Interviewer: The target is tRNA (guanine-N(7)-)-methyltransferase: MTDTQKSPFDPNPPRRNFYGRRQGKTLRRSQKGYLSEDLGELRPKGISIEENPERRAIDPVSIFGDDRPIWLEVGFGGGEHMVHMAATYPEIGILGCEPFINGVAMLLGKIRAAGVSNVSVYPGDARDVMDVMPDNSISRAFLMYPDPWPKARHHRRRFVTPEHLLPLARVMRPGAEFRVATDIPDYVRQTLEEVPLAGFDLVREGPEPWEDWISTRYEQKALREGRAPHYVTFRRQG

The starting nanobody is: DVQLQESGGGLVQAGGSLRLSCAASGSLLSMFIVGWWRQAPGKEREFVARILSSGSTYLADSVKGRFTISIDSAENTLALQMNRLKPEDTAVYYCFAIDDQVYWGQGTQVTVSS

The two are predicted to dock like this:
Amino acid sequence: MTDTQKSPFDPNPPRRNFYGRRQGKTLRRSQKGYLSEDLGELRPKGISIEENPERRAIDPVSIFGDDRPIWLEVGFGGGEHMVHMAATYPEIGILGCEPFINGVAMLLGKIRAAGVSNVSVYPGDARDVMDVMPDNSISRAFLMYPDPWPKARHHRRRFVTPEHLLPLARVMRPGAEFRVATDIPDYVRQTLEEVPLAGFDLVREGPEPWEDWISTRYEQKALREGRAPHYVTFRRQG
Amino acid sequence: DVQLQESGGGLVQAGGSLRLSCAASGSLLSMFIVGWWRQAPGKEREFVARILSSGSTYLADSVKGRFTISIDSAENTLALQMNRLKPEDTAVYYCFAIDDQVYWGQGTQVTVSS
Repeated sequence: MTDTQKSPFDPNPPRRNFYGRRQGKTLRRSQKGYLSEDLGELRPKGISIEENPERRAIDPVSIFGDDRPIWLEVGFGGGEHMVHMAATYPEIGILGCEPFINGVAMLLGKIRAAGVSNVSVYPGDARDVMDVMPDNSISRAFLMYPDPWPKARHHRRRFVTPEHLLPLARVMRPGAEFRVATDIPDYVRQTLEEVPLAGFDLVREGPEPWEDWISTRYEQKALREGRAPHYVTFRRQG
Repeated sequence: DVQLQESGGGLVQAGGSLRLSCAASGSLLSMFIVGWWRQAPGKEREFVARILSSGSTYLADSVKGRFTISIDSAENTLALQMNRLKPEDTAVYYCFAIDDQVYWGQGTQVTVSS
């Protein structure tokens, strides 16, 4: 029985599919400059499979150079929320993940303009980060307007599935908040079903955002089109 | 598209004060972050100050205690009050604003003579 478990080291780990968009329209010259000049200084080391093929745990102190609390934003998009959190909480390290390179470039422009220094930017899948972050190393997480995947056969692509939520719970400290915002009713349903099964307690949910929330361009469009944002707070058990 | 226009620059002696203003064609209160950068001749741009829509402010260490940033919501202007100016404060000062995009002004010259 016990001999059926895999070795802790797997030299050929299974590949993960990322179904979301990786690049959109042609980048402006300034955006290309941000990617070539700014990203290297802000990118956390040892995250990608190329840099860390053995998926060894990294030391979280290496991300910001000290033991500050780290908050994770999954899918930061154009970076409005991420830069707002960084500017609001200069004492916190904000680590963001986004495979959509146009979004990464937009965030880099905002980081440069806002003058925030407490940010780390991974231009890839959040699971790459969660694989190598130690247990209980993340003090708060955000999932803001994630890709909705509305067709039932695509719901397995949503972030609120065991494949993403179990690693998230592992890296988050007990008592840490996980915040979700979405305007898609079926995404709300799946969030309320799946997140508690992955080791979180529901704290609150409803139409009222957090006190430190900003209404992004996406949210303003949703409101104009009659879609109601829903805001959910979970707390990591234990 | 938001247009930003700085004013209030000029020549001042060390120890003096200046107040810069930045007028915006769109509502500054709808911006997530507004603030100021500066660029001295031959140097990289340097962050000066920012203010969030909440009213929370952050100033660079080099100007903390001497500069104050504020928004006048009635006039829809961003202000930078600069006191106890030093020659090293000499620069072109640029205002910026951030919503889903980043907007920059064209700059105003501040010269502090010793």

Designer: Every structure and outcome here is a computational prediction, not a measurement.

Interviewer: Numbering sequentially along each chain, the first candidate carries R50L in the binder's CDR2. Is it worth pursuing for binding?

Designer: No, it is predicted to bind far worse. R50 lies against target A87 and hydrogen bonds to the backbone of target A114 and G115. A leucine side chain cannot make those bonds, which probably explains why no reliable pose emerges. The starting design remains the template, the best so far on which each candidate is built.

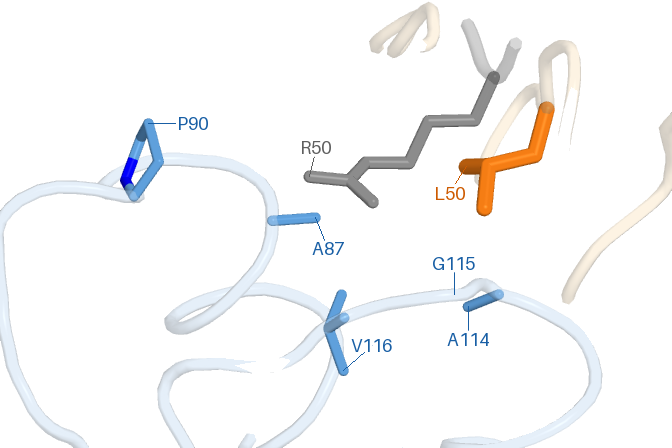
R50L near target A87, A114 and G115, with the old side chain gray, the new one orange and target residues blue. Dashes in these pictures mark polar contacts in a single prediction; the text goes by what most predictions agree on, which may be fewer bonds.

Interviewer: How do Y58A and D100P together alter the interaction?

Designer: The predicted interaction is greatly diminished. Binder Y58 has no steady contact, but D100 in CDR3 touches target E80, forms a salt bridge with target R217 and hydrogen bonds through its backbone to target K110. Proline removes the charge and constrains the loop, making it the likelier cause, though neither replacement is isolated.

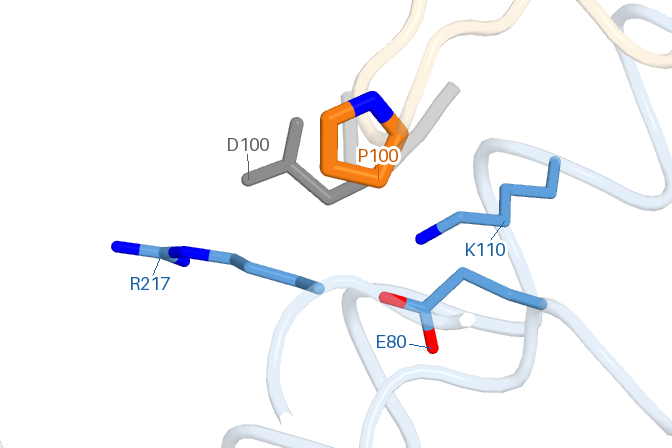
D100P with target E80, K110 and R217.

Interviewer: True or false: S53R would outperform the template in binding.

Designer: True, it is predicted to. S53 in CDR2 has no steady partner, whereas the longer arginine grazes target I214 and S215. The pose also shifts, and binder D99 gains a salt bridge with target R217, so the benefit may be partly indirect. S53R joins the template.

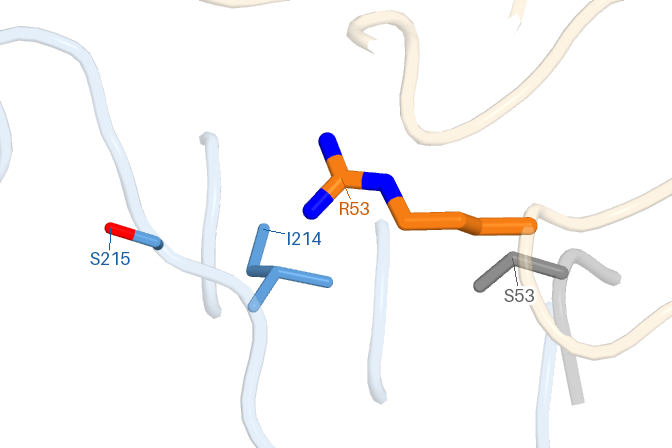
S53R with target I214 and S215.

Interviewer: Is D100E worth pursuing?

Designer: Yes, it is expected to bind better. Glutamate keeps the contacts with target E80, K110 and R217 and adds target T216. The salt bridge to R217 gives way to a hydrogen bond with that residue's backbone. The extra methylene plausibly gives the acid a more useful reach. E100 is carried forward.

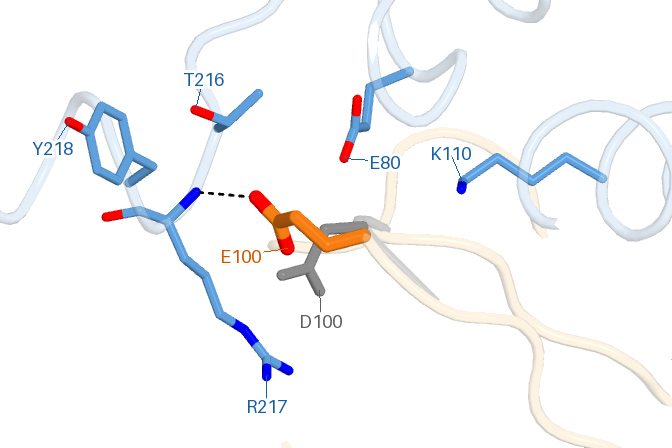
D100E with target E80, K110, T216 and R217.

Interviewer: What does R50S do to the interaction?

Designer: It sharply weakens the modelled interaction, leaving no dependable pose. Serine can hydrogen bond, but is probably too short to reach the backbone of target A114 and G115 or to cover target A87. The template keeps R50.

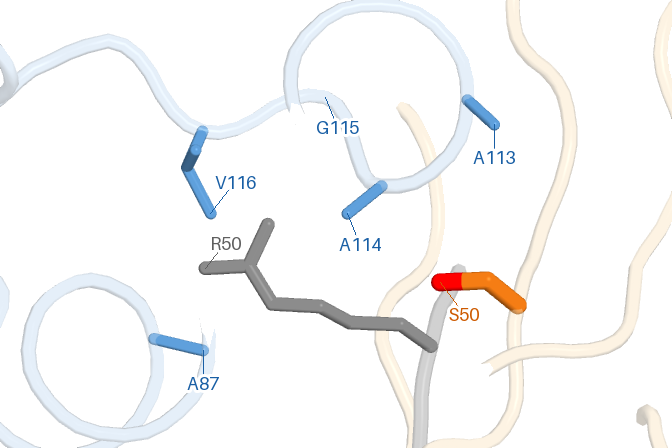
R50S with target A87, A114 and G115.

Interviewer: True or false: L52Y would beat the template.

Designer: False, it is predicted to fall far behind. L52 in CDR2 rests on A87 and T88 of a target helix. Tyrosine's larger, rigid ring may not fit so close to that surface, though without a trustworthy pose this remains an inference. L52 stays.

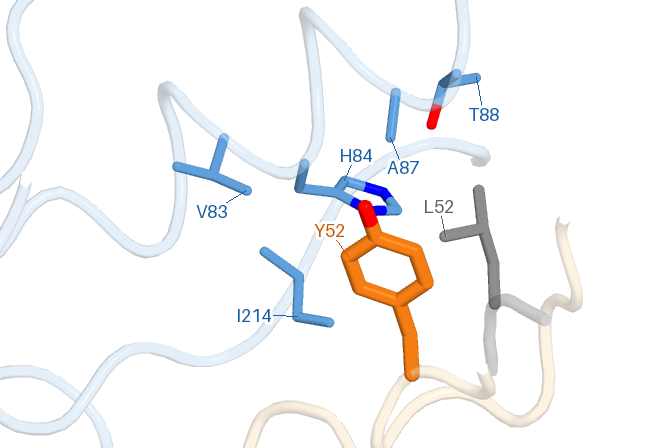
L52Y with target H84, A87 and T88.

Interviewer: Is R50K worth pursuing?

Designer: No, its predicted binding is worse. Lysine keeps the backbone hydrogen bond to target A114 but loses target G115 and A87. Binder I33 also leaves target V83, and binder F47 leaves target A114 and G115. Positive charge alone seems insufficient: arginine's broad guanidinium can bridge neighboring backbone carbonyls, a job lysine only partly does. R50 stays.

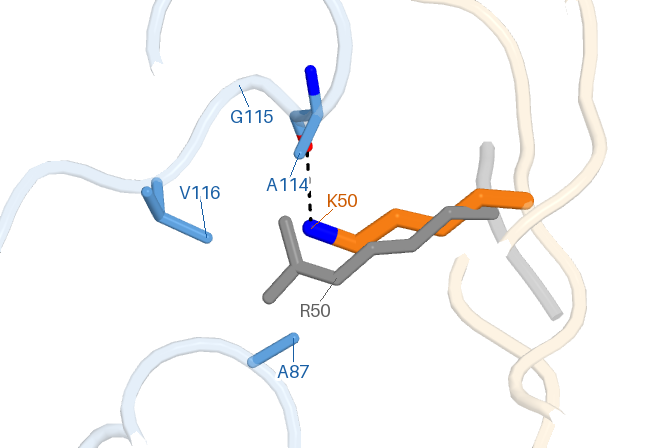
R50K with target A87, A114 and G115.

Interviewer: How does E100R alter the interaction?

Designer: The computed interaction is much diminished, with no convincing pose. E100 lies against target R217 and bonds to target K110, both positively charged, so an arginine here is probably repelled. The template retains glutamate.

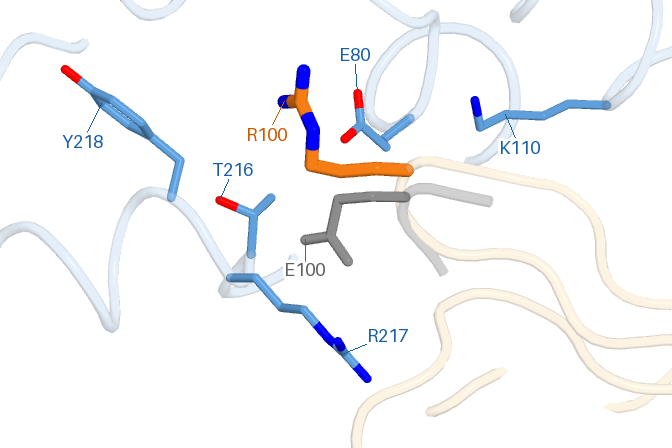
E100R with target E80, K110 and R217.

Interviewer: True or false: F96R would outperform the template.

Designer: False, it is expected to underperform badly. F96, at the base of CDR3, covers target A113 and A114. Their methyl groups suit a nonpolar ring and offer nothing to offset a buried charge, which may be why the candidate cannot be placed reliably. F96 stays.

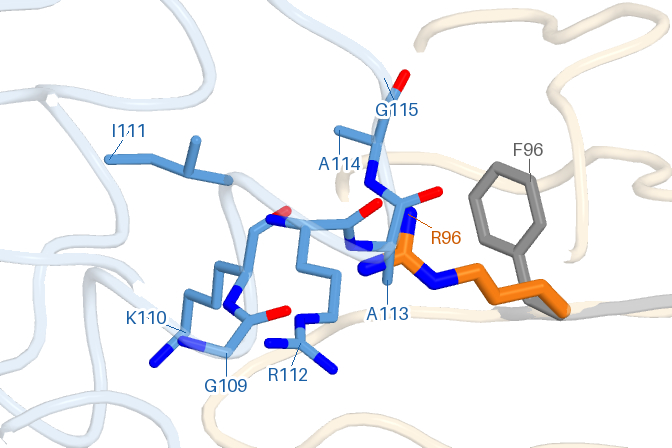
F96R laid onto the earlier design's pose, with target R112, A113 and A114.

Interviewer: Is F32M, in CDR1, worth pursuing?

Designer: Not for binding, which is predicted to be about unchanged. Methionine keeps target E80 and I214 and trades target T216 for H84. Binder I33 loses target V83, while binder E100 loses target E80 and its bond to the R217 backbone. A flexible nonpolar chain appears able to stand in for the ring, but the template keeps F32.

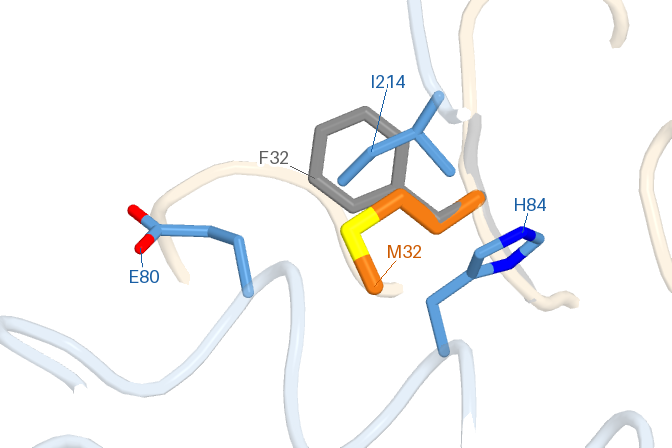
F32M with target E80, H84 and I214, the old binder laid onto the new pose.

Interviewer: What effect does I98L have on the interaction?

Designer: It greatly diminishes it in the prediction. I98 in CDR3 nestles against target K110, A113 and A114, whereas leucine yields no reliable pose. The two are equal in size and similarly nonpolar, so the fit against this helix probably depends on where the side chain branches. I98 stays.

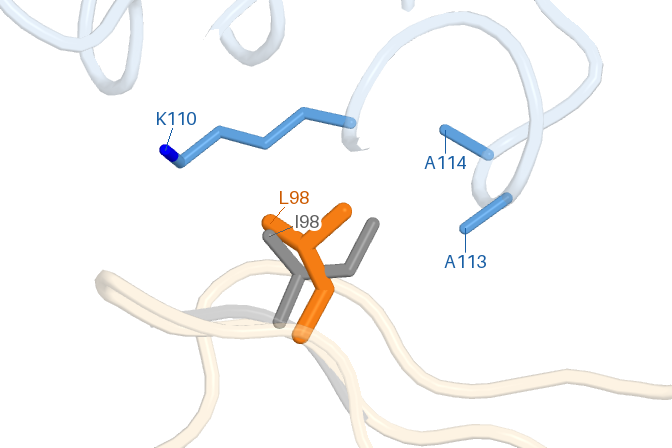
I98L with target K110, A113 and A114.

Interviewer: True or false: F32Y would bind better than the template.

Designer: False, it is predicted to bind worse. Tyrosine still touches target E80 and I214, but loses target T216 without gaining H84 as methionine does. Its hydroxyl may also be costly to pull out of water here. The template is unchanged.

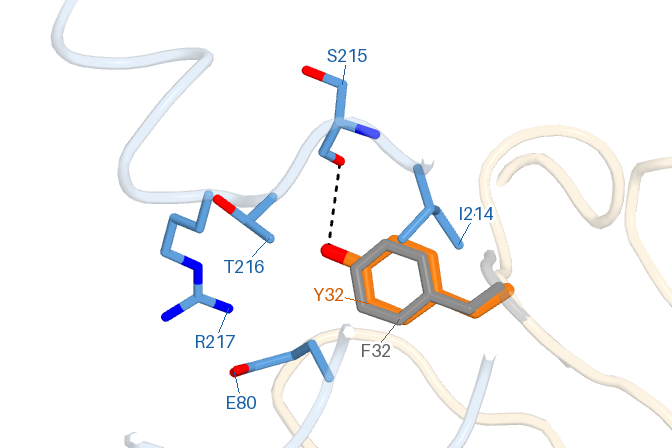
F32Y with target E80, I214 and T216.

Interviewer: Is F96Y worth pursuing?

Designer: No, the modelled binding is far worse, and the pose becomes uncertain. Only a hydroxyl is added to the ring covering target A113 and A114. Together with F96R, this suggests little tolerance for extra polarity or length, and F96 is kept.

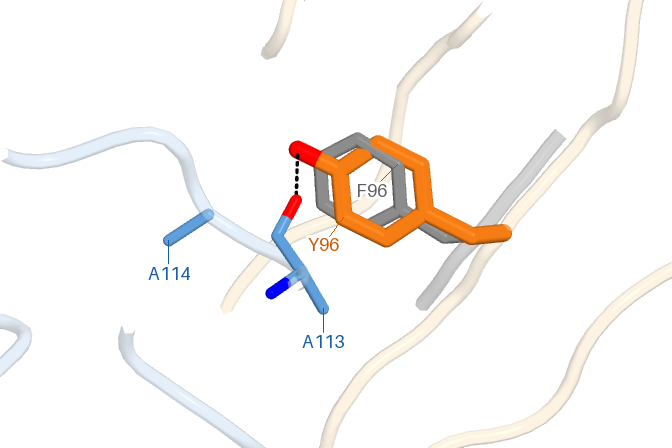
F96Y with target A113 and A114.

Interviewer: How do F32I and D99N together alter the interaction?

Designer: The predicted interaction is enhanced. I32 keeps target E80 and I214 and exchanges T216 for H84. In CDR3, N99 gives up the salt bridge with target R217 and only brushes target E80 and K110. Binder E100 loses target E80 and its bond to the R217 backbone. These contacts don't explain the gain, and neither replacement can be credited alone. Both enter the template.

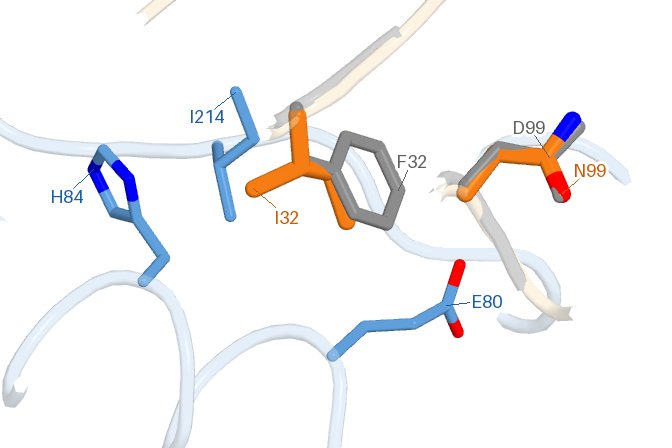
F32I and D99N with target E80, H84 and I214, the old binder laid onto the new pose.

Interviewer: True or false: L52Y with Y58R would outperform this template.

Designer: False, the pair is predicted to do far worse. No credible pose replaces the one with L52 on target A87 and T88. Binder Y58 has no steady contact to lose, and L52Y alone does similar damage in an earlier template, so that replacement is the likely cause. Neither is kept.

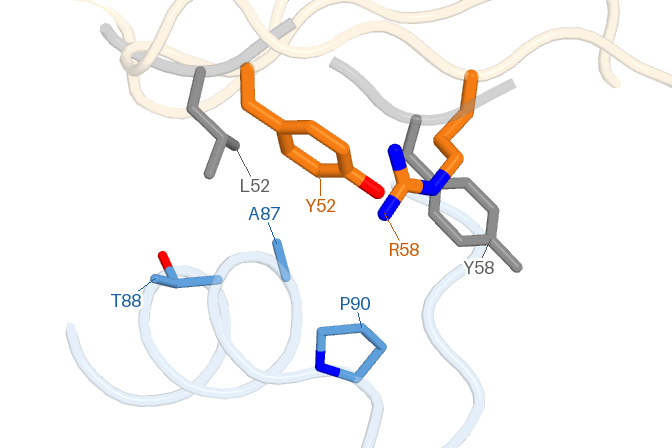
L52Y and Y58R with target A87, T88 and P90.

Interviewer: Is I32F with I33A worth pursuing?

Designer: No, it is expected to bind far worse. In CDR1, I32 touches target E80, H84 and I214, and I33 touches target V83; the candidate has no dependable pose. Phenylalanine is tolerated at 32 in earlier templates, so shrinking I33 may remove support for the loop, though the two effects aren't separated. Both isoleucines stay.

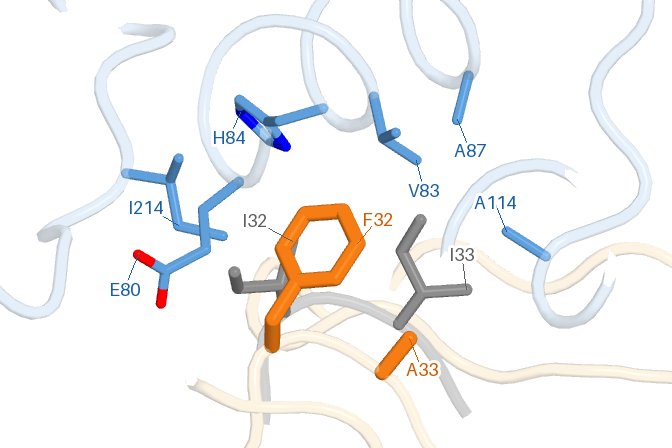
I32F and I33A with target E80, V83, H84 and I214.

Interviewer: How do L52I and Y58F alter the interaction?

Designer: They leave the predicted interaction about as strong. I52 keeps target T88 but loses A87, while F58 picks up target P90. Binder R45, in the framework, loses its packing and hydrogen bond with target R112. Gains and losses may cancel, and the template stands.

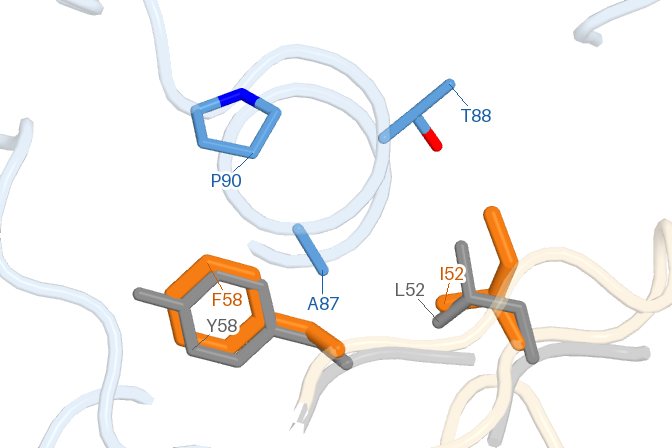
L52I and Y58F with target A87, T88 and P90.

Interviewer: Which design comes out best overall?

Designer: The one carrying F32I, S53R, D99N and D100E. It has a confidently modelled interface and is predicted to bind far better than the start: DVQLQESGGGLVQAGGSLRLSCAASGSLLSMIIVGWWRQAPGKEREFVARILRSGSTYLADSVKGRFTISIDSAENTLALQMNRLKPEDTAVYYCFAINEQVYWGQGTQVTVSS

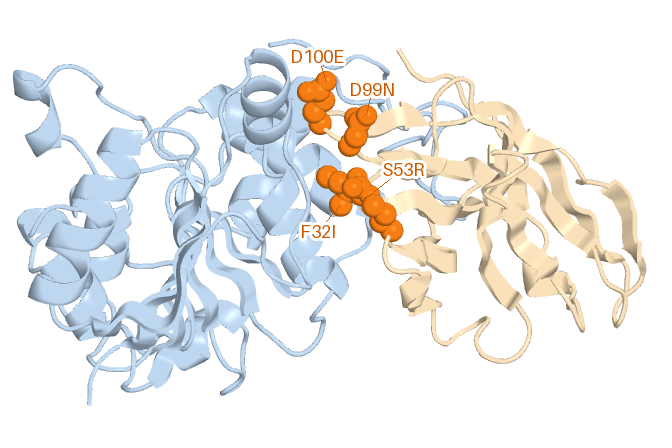
The whole final complex, with the target pale blue, the binder pale orange and the side chains that differ from the start as orange spheres.

Interviewer: What does this target want from a binder?

Designer: The predictions favor closely fitted nonpolar side chains over target A113 and A114, namely phenylalanine at binder 96 and isoleucine at 98, with arginine at 50 bonding to the target backbone at A114 and G115. Binder W37, F47, V102 and W104 surround that patch, and binder Q39, R45 and Y94 meet target F9, though none of these is varied.

Near target K110 and R217, they favor an acid at binder 100, glutamate over aspartate. They also favor a branched aliphatic residue at binder 52 against target T88, arginine at 53 beside target I214, and nonpolar residues at binder 32 and 33, with I32 and N99 supported as a pair.

They argue against shortening binder R50, reversing the charge at 100, arginine at 96, leucine at 98, and tyrosine at 32, 52 or 96. Proline at 100 and alanine at 33 are suspect too, though each appears only with another replacement. Around the target's two alanines, even conservative replacements in the binder cost predicted binding.